# Nanobody design against a Hyphomicrobiales plasmid stabilization protein

The target was a plasmid stabilization protein from Hyphomicrobiales.

Target sequence: MSKVRFLAFARTNLVDILGHVTEISGSLTTAQGFVARLRRQCHRLARLPGRLGRSRPELQSDLRSFPCESYVIFFRYEAGTVEIVAMLHASRDPGPHLTDHPSSE

Starting nanobody, numbered sequentially rather than by an antibody scheme: QVQLQESGGGLVQAGGSLRLSCAASGYTGRFDLMGWYRQAPGKEREFVAAISSGGSIYYADSVKGRFTISRDNAKNTVYLQMNSLKPEDTAVYYCAALAWEGELFNLYWGQGTQVTVSS

Computed backbone of the complex, before any changes:
């Protein structure tokens, strides 16, 4: 069973998503539920068999993407671990954030 | 043991101001998000304001322009400057702090401080 590791940018993305959804909804409970669904999908990428999502070699050679709700999860498979690189709103251009290989943090 | 302690609540006349503080103890890292929630008798706890370690700031519509959130990262302390207070602002104000701890995304709450705005 592969583990999930949230890299620094993805951790920041989740904090910002929580803050944004809390502001829009007025409810921390609603925002926590939304973030939980995103995190659950990340764990499914590690638990389910096969290599899931779409390959994104135009961004990074080992990067994959998977849509979830209004966000896109960017991740890679690393020896026994799924590394979550970013979670960006589906309307955003990922290029400025992901065309250079981020440091492994 | 992480503990959040609010201070600065009290009784104030409508139109007045108060400044709330919330200090964290028992935590050596920096919280990713700190904020304020409030609960009036018989009502649900509602969001007031939040500030991230990266400087993103969020406000409920009902307090925009009147309340200002800020933080001191070195002291793990968050502040809420409340101006132009209204009787509707009367509530217990709770501090909340959120952090990544390993792969866990943990939320901590303070005990609350009473704010009473008399008309």
């Amino acid at each position: 069973m592969s583990k999930v590791r949230f890299l620094a940018f993805a951790r920041t993305n989740l904090v910002d998503i929580l803050g944004h959804v809390t502001e829009i909804s007025g409810s921390l409970t609603t925002a926590q539920g939304f973030v939980a669904r995103l995190r659950r999908q990340c764990h499914r990428l590690a638990r389910l068999p096969g290599r899931l999502g779409r390959s994104r070699p135009e961004l990074q050679s080992d990067l994959r993407s998977f849509p979830c709700e209004s966000y896109v999860i960017f991740f890679r498979y690393e020896a026994g671990t799924v590394e979550i690189v970013a979670m960006l709103h589906a309307s955003r251009d990922p290029g400025p954030h992901l065309t250079d290989h981020p440091s492994s943090e | 043991q992480v503990q959040l302690q609010e201070s600065g609540g009290g009784l104030v006349q409508a139109g007045g101001s108060l400044r709330l503080s919330c200090a964290a103890s028992g935590y050596t890292g920096r919280f990713d998000l700190m904020g304020w929630y409030r609960q009036a008798p018989g009502k649900e706890r509602e969001f007031v304001a939040a500030i991230s370690s990266g400087g993103s700031i969020y406000y409920a519509d009902s307090v925009k322009g009147r309340f200002t959130i800020s933080r001191d990262n070195a002291k793990n302390t968050v502040y809420l400057q409340m101006n132009s207070l209204k009787p509707e602002d009367t509530a217990v104000y709770y501090c909340a702090a959120l952090a990544w701890e390993g792969e866990l995304f943990n939320l901590y709450w303070g005990q609350g401080t009473q704010v009473t705005v008399s008309s």

All structures and binding outcomes here were predicted by computation, and none was measured.

Design 1. W100Y, in CDR3, was predicted to weaken binding greatly relative to the starting nanobody, the first baseline. Trp100 had lain against target Phe6, Arg11, Leu14 and Arg39 and hydrogen-bonded to the Arg11 backbone. The smaller tyrosine bonded to Arg39 instead and no longer reached Phe6. Binder Gly102 and Glu103 also lost their hydrogen bond and salt bridge to target Arg11, suggesting that the indole helped position the surrounding loop.

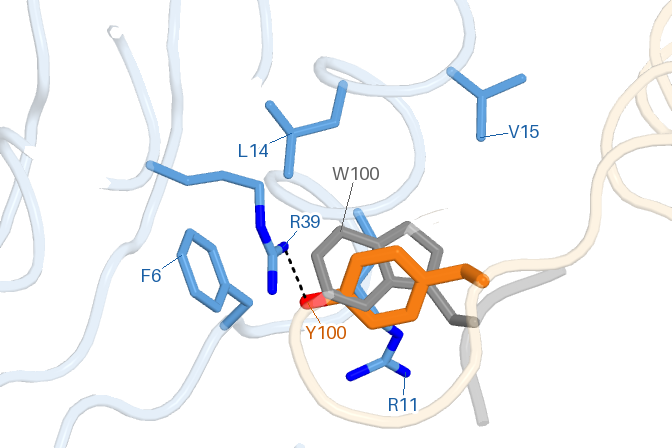
W100Y beside target Phe6, Arg11, Leu14 and Arg39, with the old side chain gray, the new one orange and target residues blue. Throughout, dashed lines are the polar contacts of just the one model drawn; only those that persist from model to model count as bonds in the text.

Design 2. With W100M, predicted affinity decreased sharply. Methionine stayed against target Arg11 and Leu14 and bonded to Arg11 through its backbone, but gave up Phe6 and Arg39. The links from binder Gly102 and Glu103 to Arg11 disappeared again. A flexible hydrophobic chain was apparently a poor substitute for a broad, rigid ring, despite new hydrogen bonds from CDR2 to target Asp16.

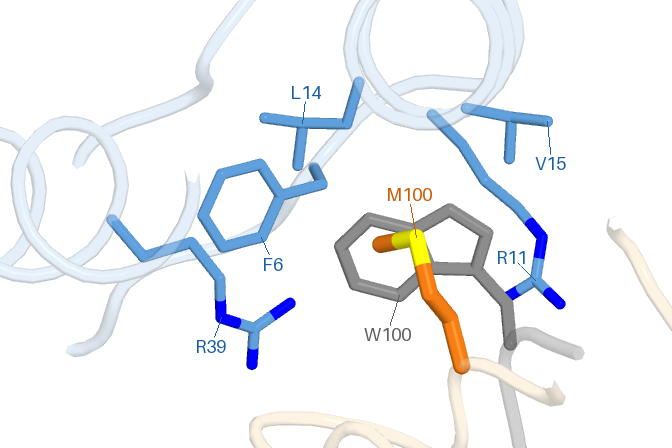
W100M with target Phe6, Arg11, Leu14 and Arg39.

Design 3. Y58T, in CDR2, was predicted to be highly damaging. Tyr58 had covered Gly19, His20 and Glu23 on a target helix, and the mutant could not be placed reliably on the target. Glycine leaves a flat patch on a helix that suits an aromatic ring, and a short, branched threonine probably could not span it.

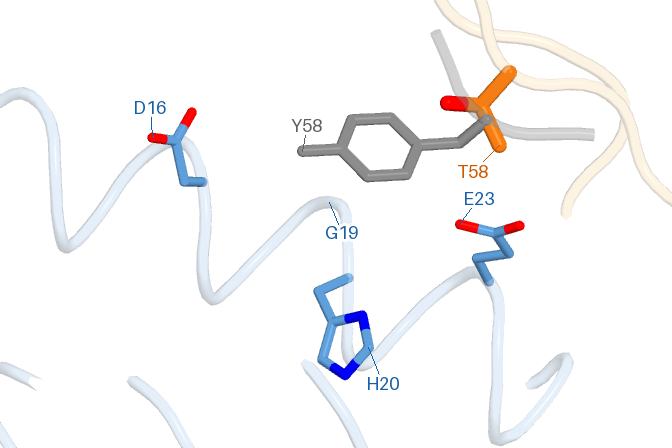
Y58T near target Asp16, Gly19, His20 and Glu23.

Design 4. The CDR3 mutation F105Y scored far below the baseline. Phe105 had sat among target Leu14, Val15 and Val35, while the tyrosine version yielded no trustworthy model of the complex. The likely cost was burying a hydroxyl among hydrophobic side chains that offered it no hydrogen-bond partner.

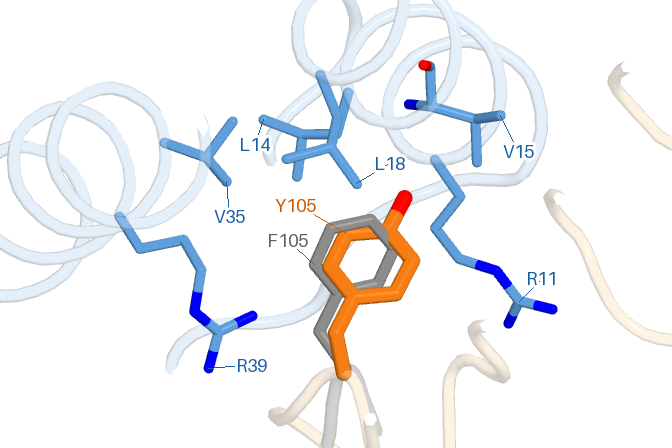
F105Y among target Leu14, Val15, Leu18 and Val35.

Design 5. Together, L33Y, Y59F, W100G and E103N were predicted to be strongly deleterious. In the baseline, Leu33 had touched target Val15, and the Tyr59 backbone had bonded to target Glu23. Glu103 had paired with target Arg11 and hydrogen-bonded to Phe6 and Arg39. No dependable binding mode emerged for the mutant. Removing the Trp100 ring was a plausible cause, but its effect could not be separated from the others.

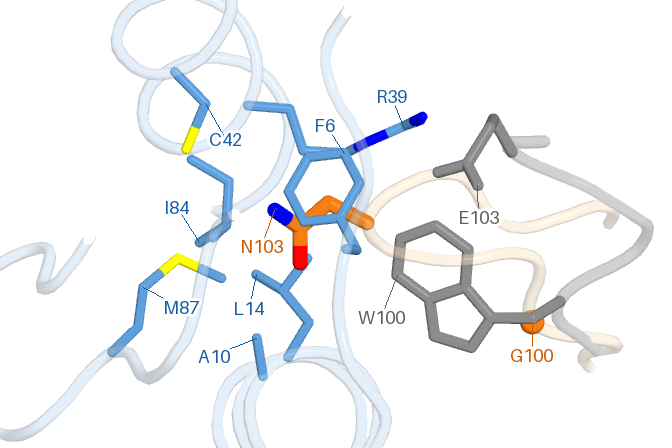
W100G and E103N laid onto the baseline's pose, near target Phe6, Ala10, Leu14 and Arg39.

Design 6. I57L was predicted to be neutral and was not kept. Both isoleucine and leucine only grazed target Glu23, so rearranging this CDR2 side chain probably changed little that the target could sense.

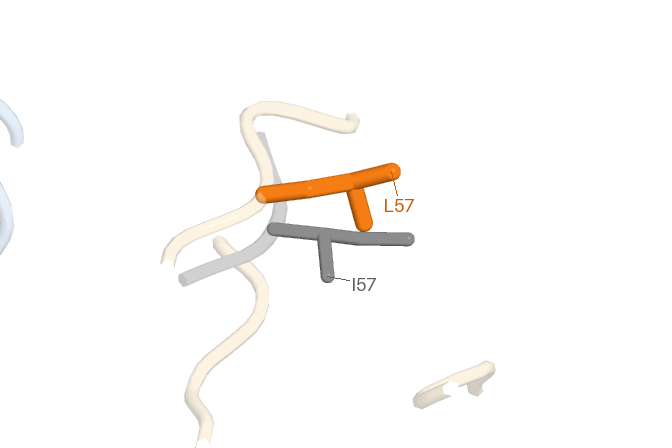
I57L, with no target residue close enough to be drawn.

Design 7. The combination of D32E, Y58W, W100F and F105L decreased predicted affinity. Glu32 preserved the contact with target Val15, and Trp58 extended the old tyrosine footprint to target Asp16. However, Phe100 retained only target Arg11 and Leu14, while Leu105 left the hydrophobic patch for target Arg39. The smaller CDR3 side chains may have outweighed any gain in CDR2.

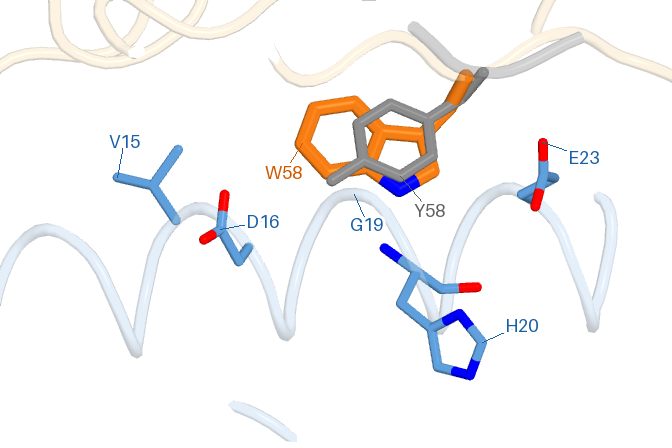
Y58W beside target Asp16, Gly19, His20 and Glu23.

Design 8. The combination of G54R, Y58W, L98V and E103D increased predicted affinity and became the baseline. Where Gly54 had made no lasting contact, Arg54 touched and hydrogen-bonded to target Thr12. Trp58 again reached target Asp16, and Val98 met target Leu28 as well as Leu18. The shorter Asp103 traded target Arg11 and Phe6 for a salt bridge with Arg39 and a hydrogen bond to His43, and binder Leu104 settled against Arg39. These gains seemed to outweigh the hydrogen bonds lost by binder Tyr59, Trp100 and Gly102, though no single mutation could take the credit.

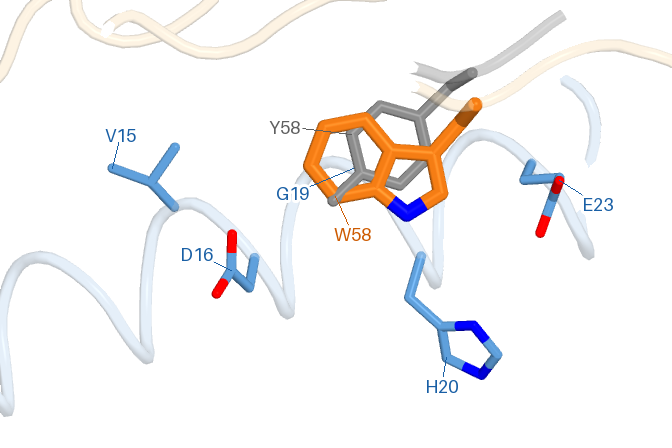
Y58W with target Val15, Asp16, Gly19, His20 and Glu23.

Design 9. On the new baseline, W100Y was predicted to weaken binding. Tryptophan had contacted target Phe6, Arg11 and Leu14, whereas tyrosine shifted to Leu14, Val15 and Arg39, and binder Leu104 came away from Arg39. As in design 1, the smaller ring appeared unable to fill the space toward Phe6.

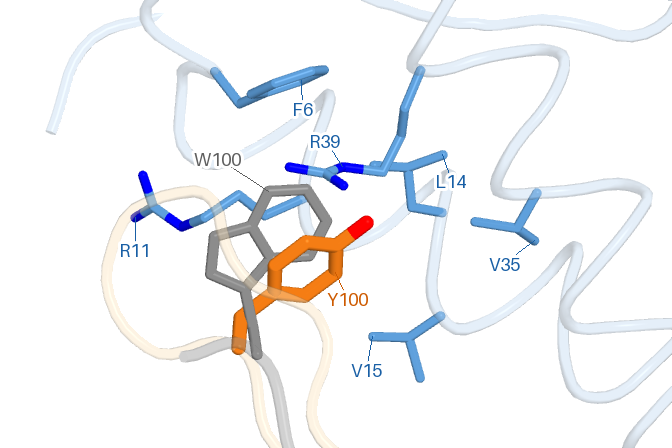
W100Y near target Phe6, Arg11, Leu14, Val15 and Arg39.

Design 10. S56T was predicted to be tolerated, without a gain that would change the baseline. Ser56 had hydrogen-bonded to target Asp16, which threonine merely brushed. That bond therefore seemed to contribute little.

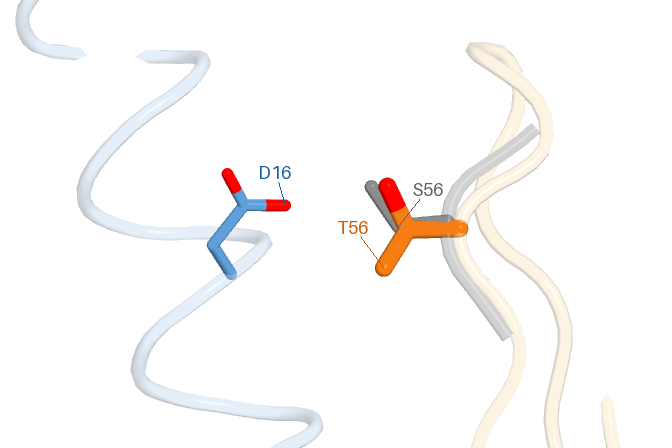
S56T next to target Asp16.

Design 11. A design carrying W58R, W100F, D103I and L107V scored below the baseline. Arg58 formed a salt bridge with target Glu23 but lost Asp16, and Phe100 slid from target Phe6 and Arg11 toward Val15. Ile103, lacking a carboxylate, made no persistent contact, while Val107 kept target Gln32 but not Leu28. The new charge pair apparently did not offset these losses, whose individual costs remained unknown.

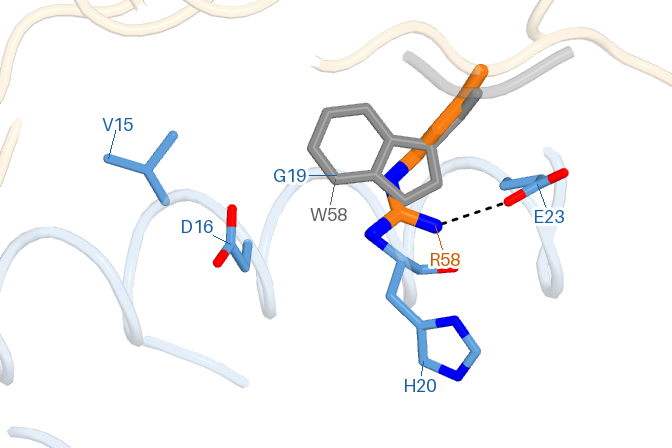
W58R beside target Asp16, Gly19, His20 and Glu23.

Design 12. D103S alone was predicted to be deleterious. Serine bonded to target Arg39 through its backbone, but the aspartate's salt bridge with Arg39 and hydrogen bond to His43 were gone, as was the contact made by binder Leu104. This suggested that the basic patch wanted a negative charge, which a small hydroxyl could not supply.

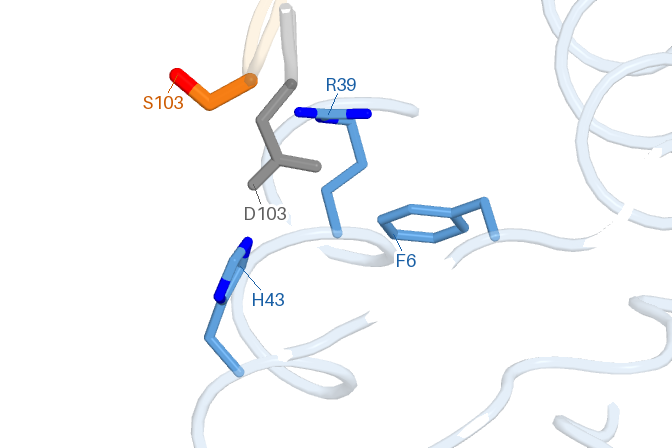
D103S with target Phe6, Arg39 and His43.

Design 13. Predicted affinity decreased steeply with S56Y. The ring leaned on target Asp16 in place of serine's hydrogen bond. Farther away, binder Val98 lost target Leu28, and binder Asp103 lost its salt bridge with target Arg39 and its bond to His43. Since threonine had shed the Asp16 bond harmlessly, the likelier problem was tyrosine's bulk shifting how the nanobody sat.

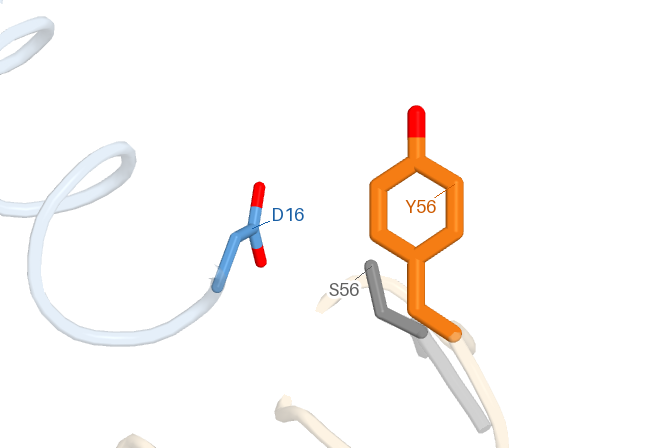
S56Y next to target Asp16.

Design 14. D32N, Y59F, D103I and L104V were jointly predicted to be severely damaging. Asn32 still touched target Val15, and the Phe59 backbone gained a bond to target Glu23. Ile103 held target Arg39 only through a backbone bond, and the shorter Val104 scarcely reached it. Binder Val98 and Leu107 also parted from target Leu28 and Gln32, respectively. Losing the charge at 103 probably contributed, as in design 12, but may not explain the whole drop.

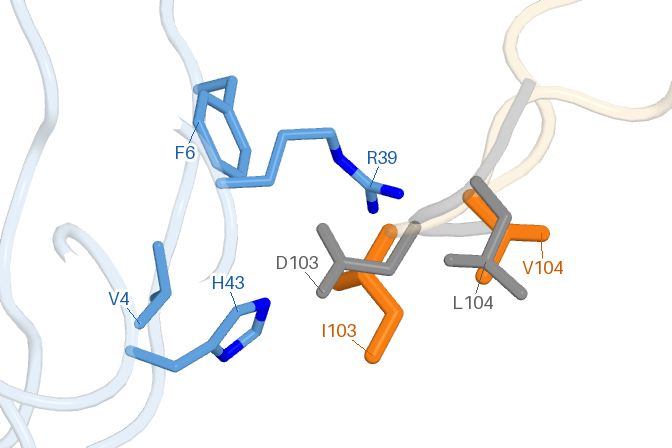
D103I and L104V near target Val4, Phe6, Arg39 and His43.

Design 15. R54Y left predicted affinity about unchanged, and arginine was retained. Tyrosine stayed against target Thr12 without the hydrogen bond, and binder Leu104 lost contact with target Arg39. Neither of those lost interactions, nor the positive charge at 54, appeared essential.

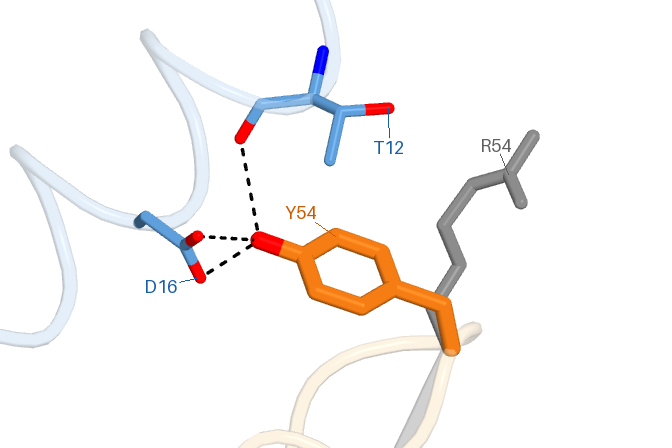
R54Y beside target Thr12 and Asp16.

Design 16. S52F scored far below the baseline. Ser52 had only skimmed target Val15, and the mutant had no well-defined position on the target. The small serine may have occupied a tight gap beside the helix, where a phenyl ring would clash. A position with little contact was not necessarily free to grow.

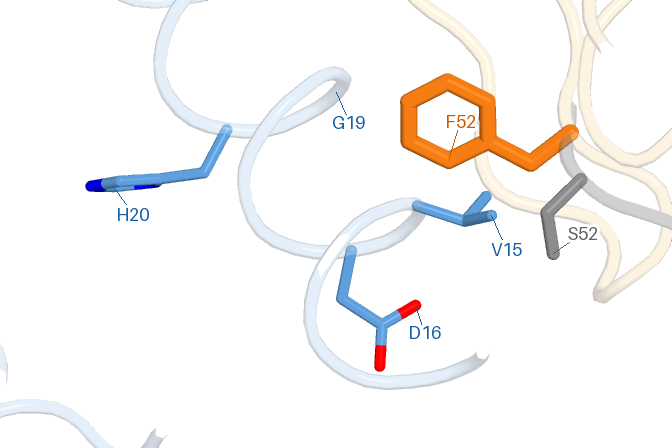
S52F with target Val15, Asp16, Gly19 and His20.

Design 17. Combining L33V, R54S, S56P and D103E was predicted to weaken binding greatly. Val33 largely withdrew from target Val15 and Leu18, while Ser54 and Pro56 gave up the hydrogen bonds to target Thr12 and Asp16. The longer Glu103 returned to target Arg11 and Phe6 and touched Arg5, abandoning the Arg39 salt bridge and His43. Binder Trp58, Val98 and Leu104 lost contacts too, so the damage could not be assigned to glutamate alone.

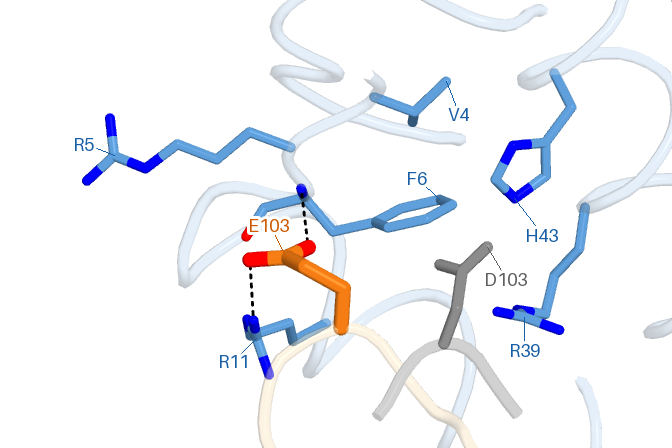
D103E near target Arg5, Phe6, Arg11, Arg39 and His43.

Design 18. L107P was predicted to be advantageous and was carried forward. Leu107 had touched target Leu28 and Gln32, whereas proline kept only Gln32. Binder Tyr59 regained its backbone bond to target Glu23, and binder Val98 lost target Leu18. These contacts did not clearly explain the gain. Proline restricts the backbone and may have steadied CDR3 in its bound shape.

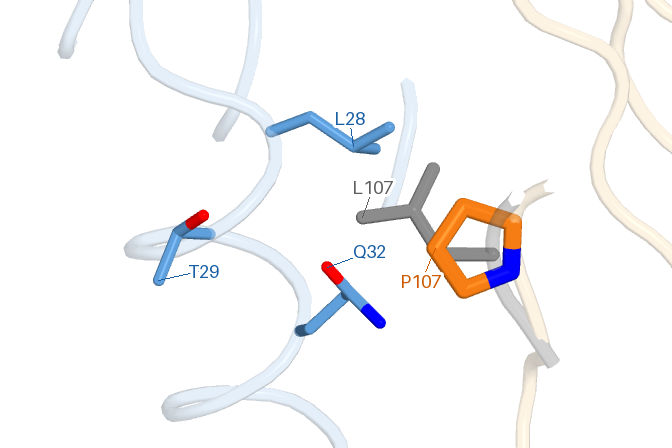
L107P beside target Leu28, Thr29 and Gln32.

Design 18 was the best overall. It carried G54R, Y58W, L98V, E103D and L107P, scored far above the starting nanobody, and had a confidently predicted interface.

Final sequence: QVQLQESGGGLVQAGGSLRLSCAASGYTGRFDLMGWYRQAPGKEREFVAAISSRGSIWYADSVKGRFTISRDNAKNTVYLQMNSLKPEDTAVYYCAAVAWEGDLFNPYWGQGTQVTVSS

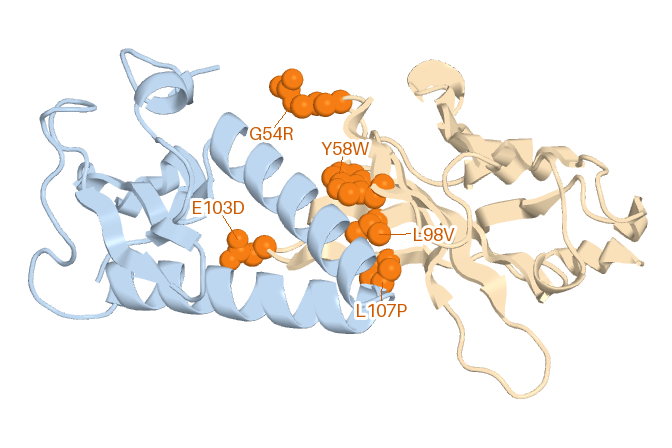
The whole final complex, with the target pale blue, the binder pale orange and side chains that differ from the start as orange spheres.

The predictions favored a binder built around large aromatic side chains. These were Trp100 against target Phe6, Arg11 and Leu14; Phe105 among target Leu14, Val15, Leu18 and Val35; and a broad ring at 58 over target Gly19, His20 and Glu23. They also favored an acid at 103, with aspartate facing target Arg39 and His43 in the best design, and proline at 107. The binder's framework residues Tyr37, Phe47 and Trp109 covered the target's Thr22 to Leu28 region but were never varied.

Binder positions 54, 56 and 57 accepted tyrosine, threonine and leucine, respectively, with little predicted effect. The changes to avoid, by these predictions, were smaller residues at 100, a short side chain at 58, an added hydroxyl at 105, loss of the charge at 103, and bulky rings at 52 or 56.